# Shaping a minibinder against a Tox-MPTase3 domain

The target was a Tox-MPTase3 domain-containing protein from Flavobacterium crassostreae, and the sequence used may represent one domain of it. Its site combined an exposed β-strand edge with a neighboring helical surface.

Target sequence: MHKMQESSRLEKAIRTGGYGNELDKDPYLNWSNEKIKEFASKVFPELFKDANSPDFEKQLMIGNDPNIAGRACKEFTVDASGKYTVRSLGKILIRSNVLNSIRQLATTVGHELNHVVDHISGDYANWANHNSAGVAHSLSETKATNWEIYMRQ

The 89-residue binder laid a short strand along that edge and set its helices against the target's.

Starting binder: MARRYRSWDDPLPGDLNLDMRPVRAAAQAAPDPAEAMERMLQALAEAIVENLTDEQFERYLEHAPAALDPARIRRLRRLVERLRRERNR

Folding the sequences together gives this model.
Amino acid sequence: MHKMQESSRLEKAIRTGGYGNELDKDPYLNWSNEKIKEFASKVFPELFKDANSPDFEKQLMIGNDPNIAGRACKEFTVDASGKYTVRSLGKILIRSNVLNSIRQLATTVGHELNHVVDHISGDYANWANHNSAGVAHSLSETKATNWEIYMRQ
Amino acid sequence: MARRYRSWDDPLPGDLNLDMRPVRAAAQAAPDPAEAMERMLQALAEAIVENLTDEQFERYLEHAPAALDPARIRRLRRLVERLRRERNR
Repeated sequence: MHKMQESSRLEKAIRTGGYGNELDKDPYLNWSNEKIKEFASKVFPELFKDANSPDFEKQLMIGNDPNIAGRACKEFTVDASGKYTVRSLGKILIRSNVLNSIRQLATTVGHELNHVVDHISGDYANWANHNSAGVAHSLSETKATNWEIYMRQ
Repeated sequence: MARRYRSWDDPLPGDLNLDMRPVRAAAQAAPDPAEAMERMLQALAEAIVENLTDEQFERYLEHAPAALDPARIRRLRRLVERLRRERNR
């Protein structure tokens, strides 16, 4: 008898959220913005809550860059002394081609939710003020990529 | 006067040329999580050596526990040190 291959943390989250059929069939997801938000809330309920329940918006292309799969929208201000402040705009952009795979969608959604948490918690602004905006970007992307690796296990 | 920027269209102003897309791509292309971590750290070390001064890197490391555990931070430091030696020979 062959041992069953264990599901990753990401796949378990998708099933627990109620999307096991989509995980097994892996169809194109013809979903509205509201359905993507529902997906995020069901698959990553604690992360979604920590991110303050952001809205989602599909876009054909994000920032005129075909390589951007998602973006957590924020407002970034720099005062006269050079001090940064960061405010989440409560919106995540998802490139529409991400809907070709529920695994890719879940990965992208969780990645962007992590960014929203960094914005809301004040961590992003703290990193920018302690070093630079570019280093804050690097830390936030490293953290989100580490989360992706964790979820593959 | 405060300047206001929004991230839905453009990168943050004043960003260093620290392009994180290759770092994420290297992790995503790897066949398993252990290889993904090593590839992420290698690509990150390359980006750091190319773009950060020693002082900026040390300040980066002060906050790195938010993103990486101590063993991975030690590995990242070793990779950066090796790459800097190779470029400065």

All structures and outcomes described here were predicted by computation, and none was tested in the laboratory. Each variant was made from, and compared with, the best design so far, called the incumbent. Edits always refer to the binder, and target residues are marked as such.

## The strand and its adjoining loop

W8E/L18N/R21N was inferior by the score to the starting design. In the loop, E8 gained a salt bridge to target K91 but lacked W8's packing against target L89 and backbone hydrogen bond to target R71. N18 only grazed target S138, and N21 in helix 1 gave up a salt bridge to target D65. These losses probably outweighed the new charge pair.

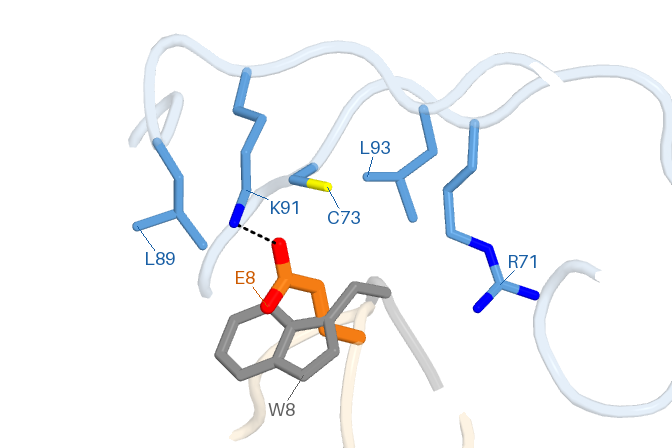
W8E is shown near target R71, C73, L89 and K91, with the old side chain gray, the new one orange and target residues blue. The close-ups each come from a single predicted structure, whose polar contacts are dashed; some don't hold up in repeat predictions, and the text doesn't count them.

M1Q/R6Q/L52R also scored as inferior. Neutral glutamine removed the strand's salt bridge from R6 to target E75, while arginine at loop position 52 lost leucine's hydrophobic packing against target V135. Binder Y60 also lost its packing there and its hydrogen bond to target S138. Position 1 remained peripheral, and no single edit could be blamed.

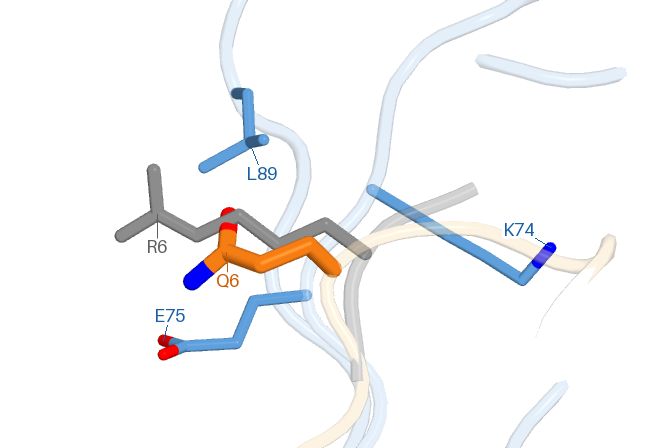
R6Q is shown with target K74, E75 and L89.

S7V/L12E scored about level with the incumbent and was not kept. Valine lost serine's hydrogen bonds to the backbone of target A72 and K74 but preserved the main-chain pairing with the latter. E12 no longer rested against target F76. These side-chain contacts therefore seemed dispensable.

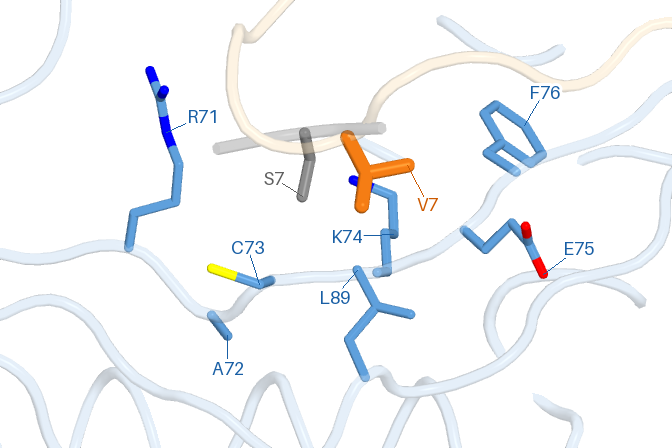
S7V is shown with target A72, K74 and F76.

## Helix 1 and the facing target helices

M1L/R24W was far inferior by the score. R24 in helix 1 had packed against and hydrogen-bonded to target H111 while forming a salt bridge with target E148. A rigid, neutral tryptophan cannot supply that charge, making it a likelier cause than the terminal edit. However, the variant could not be placed reliably, so its contacts were unknown.

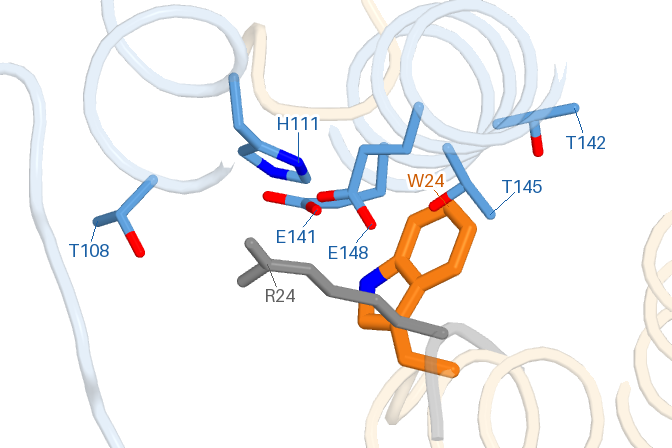
R24W is laid onto the earlier pose near target H111, E141, T145 and E148.

R3H/A27I/L44K likewise proved far inferior, and no dependable binding pose emerged. R3 had paired its backbone with target V78, A27 had sat against target I149, and L44 in helix 2 had lain near target S138 and T142. Crowding by isoleucine or burial of lysine's charge could have disturbed the helices, although neither edit was tried alone.

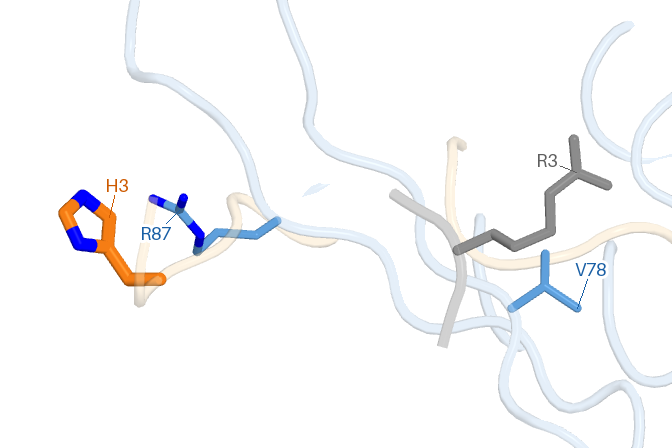
R3H is laid onto the earlier pose beside target V78 and R87.

## The segment leading into helix 1

R6I/L18M was superior by the score and became the incumbent. Isoleucine gave up the salt bridge to target E75, so that bridge was evidently not essential, and methionine maintained the loop's packing against target S138. The contacts did not explain the gain, since some were also lost elsewhere. Isoleucine's preference for strands or methionine's flexibility may have contributed.

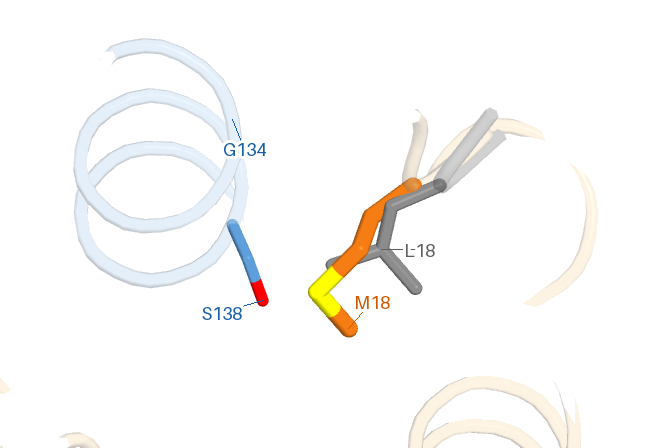
L18M is shown with target G134 and S138.

M1V/D9I/L68M scored as far inferior to this new incumbent. There, loop residue D9 had packed against target R71 and formed salt bridges with target R71 and K74, whereas isoleucine made no lasting contact. V1 stayed peripheral and M68 still met target T142, so removing the acid from a basic patch was the most plausible cause.

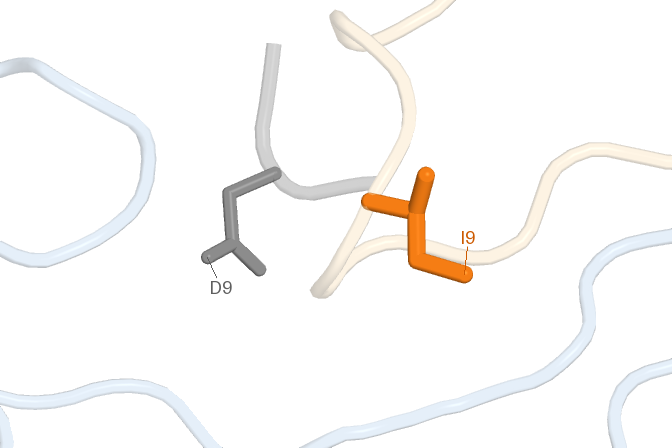
D9I is shown with the old binder laid onto the new pose and no target residue close enough to draw.

The variant I6E/Q28Y/R59T was inferior by the score. E6 placed a negative charge near target E75, probably causing repulsion. Y28 in helix 1 lost glutamine's hydrogen bond to target E148, and binder R24 lost its own to target H111. Closer packing of T59 in helix 3 against target N131 apparently did not compensate.

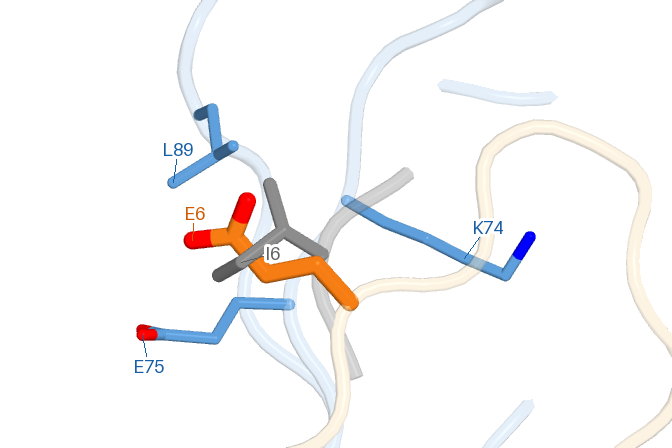
I6E is shown with target K74, E75 and L89.

Y5F/S7T/L16Q left the score essentially unchanged and was set aside. Both strand positions kept their backbone bonds, while F5 added packing against target V78 and T7 a hydrogen bond to target K74. Loop position 16 lost only a glancing contact with target G134. The added contacts brought no net advantage.

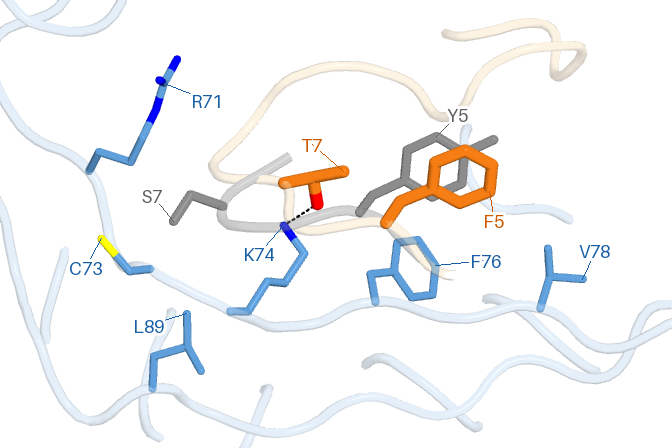
Y5F/S7T is shown with target K74, F76 and V78.

## The helical face and its flanking loops

A2Y/R3M/M40Y was far inferior by the score. M40 in helix 2 had fitted against target T145 and I149, where a broad tyrosine ring may have lacked room. The other edits changed the beginning of the strand, beside target V78, and might also have mattered. Without a trustworthy pose, these possibilities could not be separated.

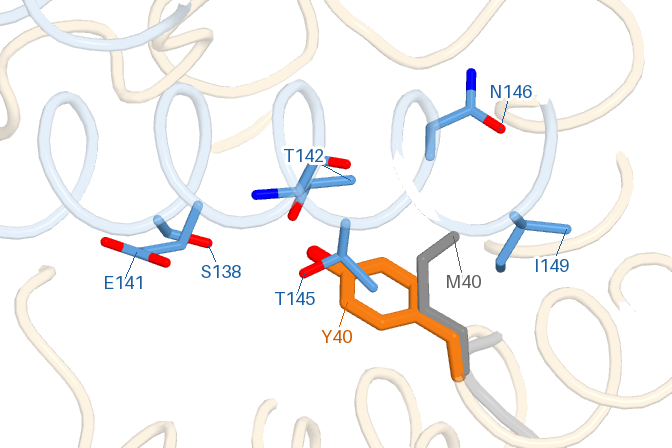
M40Y is laid onto the earlier pose near target T142, T145, N146 and I149.

D19N/N88G roughly tied with the incumbent, which stayed in place. Neither loop position made sustained contact with the target before or after editing, consistent with the neutral result.

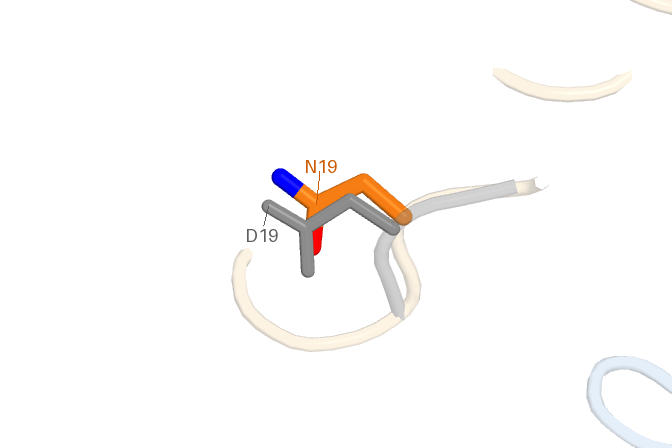
D19N is shown with no target residue close enough to draw.

By the score, M20Q/A36P/L68M was far inferior, and its placement was uncertain. M20 in helix 1 had nestled against target H137, S138 and E141, A36 against target I149, and L68 against target T142. Glutamine made a packing side chain polar, while proline, which lacks a backbone amide hydrogen, may have distorted helix 2.

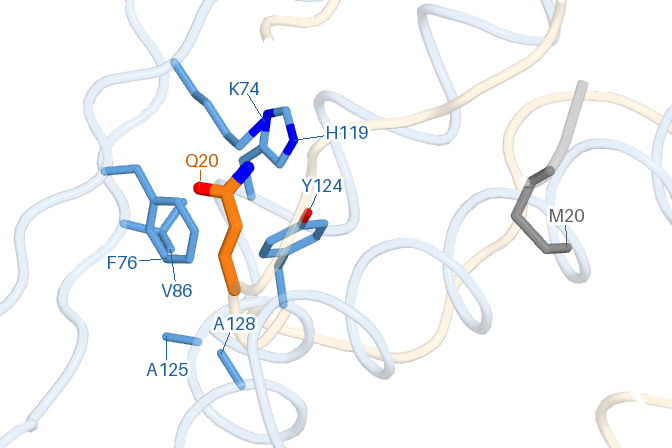
M20Q is laid onto the earlier pose, with target K74, F76, H119 and Y124 among the residues drawn.

M40L/L44I/A67G was also far inferior. L40 added packing against target N146 and I44 against target T142, but G67 in helix 3 lost alanine's contacts with target T142 and K143. Binder A27 and Y60 lost contacts too. Together, these chemically modest edits seemed to have shifted how the helices sat, perhaps partly because glycine destabilizes helices.

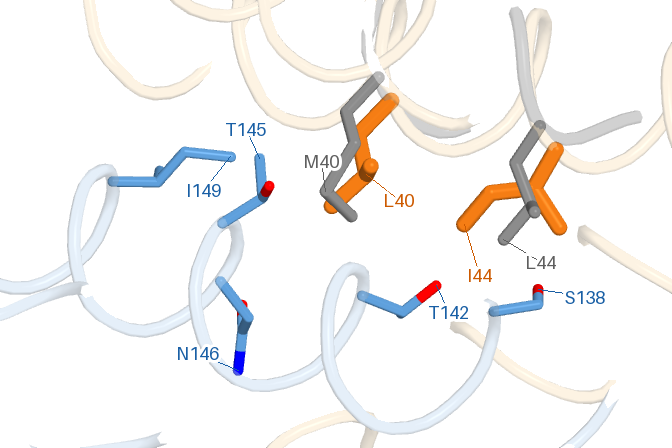
M40L/L44I is shown with target T142, T145, N146 and I149.

## Across the strand and helices

A2T/S7T was about equal by the score and was not retained. Position 2 still only brushed target T77, V78 and D79. Here T7 lost the backbone bond to target K74, and binder D15 lost a hydrogen bond to target Y84, suggesting that this region tolerated some loosening.

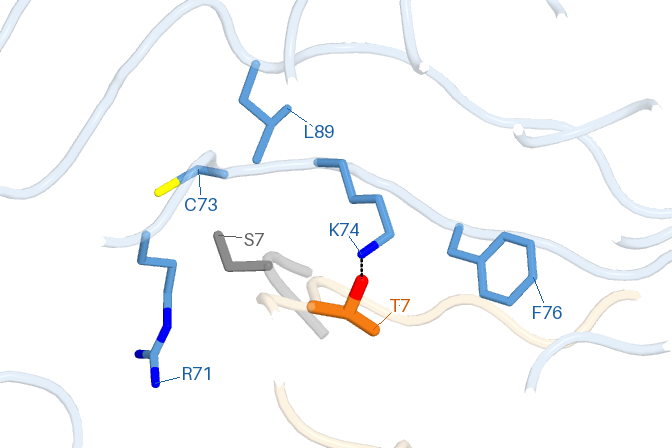
S7T is shown with target R71, K74 and F76.

Y5F/M37T/R72Q scored as superior, and all three edits entered the incumbent. F5 kept its backbone bond to target F76 and packed against that residue. In helix 2, the shorter T37 largely withdrew from target I149. Q72 in helix 4 hydrogen-bonded to target N146, where arginine had made no stable contact, and binder M40 gained packing there. Since Y5F had appeared in a neutral variant, the contacts at target N146 offered a plausible but unproven explanation.

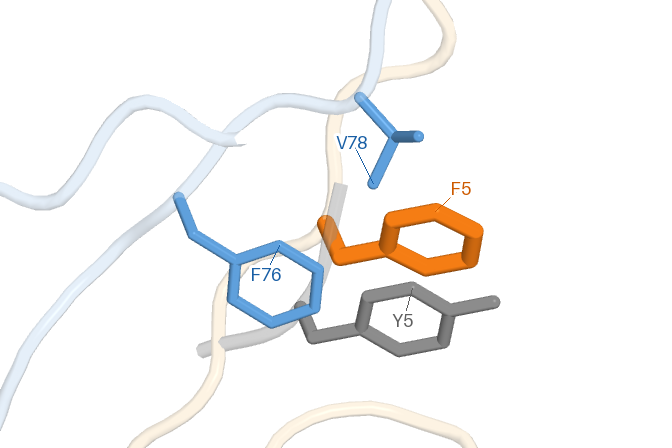
Y5F is shown with target F76 and V78.

S7A/M20L/L68F was far inferior to the updated incumbent. L20 and F68 kept their predecessors' packing partners, but the strand lost its backbone bonds to target K74, F76 and V78, along with binder R4's salt bridge to target E75. Binder R3 instead engaged target T77, D79 and T85. The unpairing probably drove the decline, though which edit triggered it was unclear.

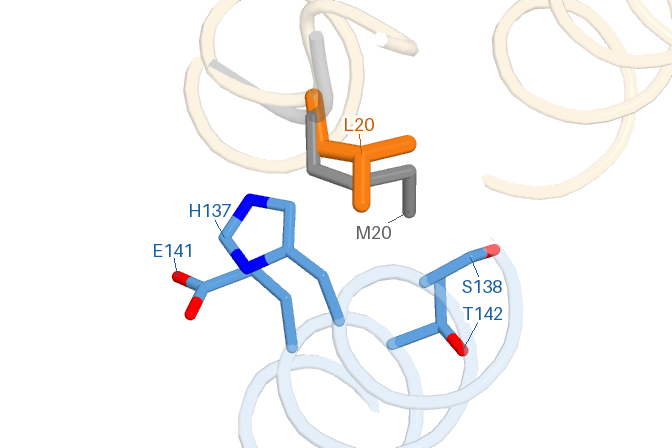
M20L is shown with target H137, S138, E141 and T142.

M1H/M20L was inferior by the score. H1 remained peripheral and L20 again met target H137, S138 and E141, while binder M18 lost its packing against target G134. Both variants containing M20L had fared worse, hinting that branched leucine fitted less well than methionine, although neither isolated the edit.

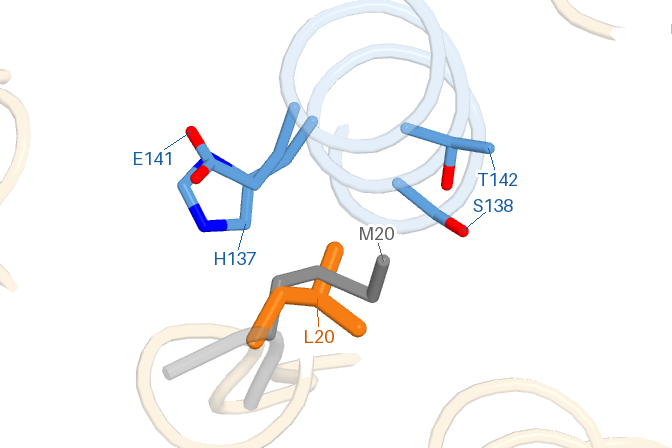
M20L in this variant is shown beside target H137, S138, E141 and T142.

## The whole interface

The best design carried Y5F/R6I/L18M/M37T/R72Q. It was superior to the start by the score, and its interface was predicted with confidence.

Final binder: MARRFISWDDPLPGDLNMDMRPVRAAAQAAPDPAEATERMLQALAEAIVENLTDEQFERYLEHAPAALDPAQIRRLRRLVERLRRERNR

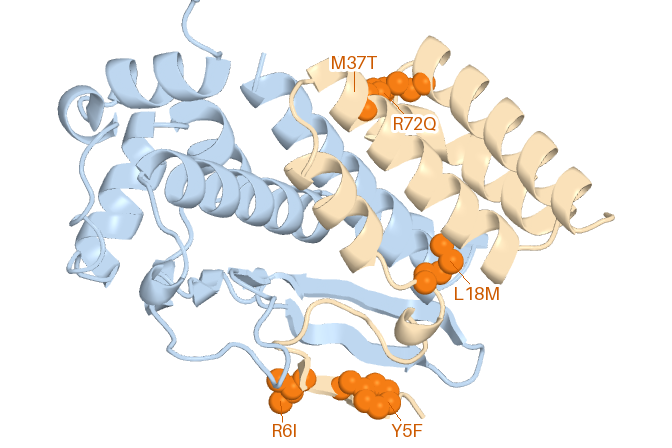
The final complex is shown with the target pale blue, the binder pale orange and side chains that differ from the start as orange spheres.

The predictions favored a binder strand paired through positions 3, 5 and 7 with target V78, F76 and K74, with an aromatic residue at 5. Isoleucine at 6 was favored together with methionine at 18. Complementary charges surrounded the strand and continued into helix 1: binder R4, D9, R21 and R24 met target E75, R71, D65 and E148, respectively.

On the helical face, the predictions favored flexible methionines at binder positions 20 and 40, small alanines at 27, 36 and 67, and hydrophobic packing from L52 and Y60 against target V135. Glutamines at 28 and 72 supplied hydrogen bonds to target E148 and N146. Because edits came in groups, the cautions remained inferences: avoid an acid beside target E75, loss of charge at binder positions 9 or 24, bulky, charged or helix-breaking replacements in the close-packed helical face, and changes that unpair the strand.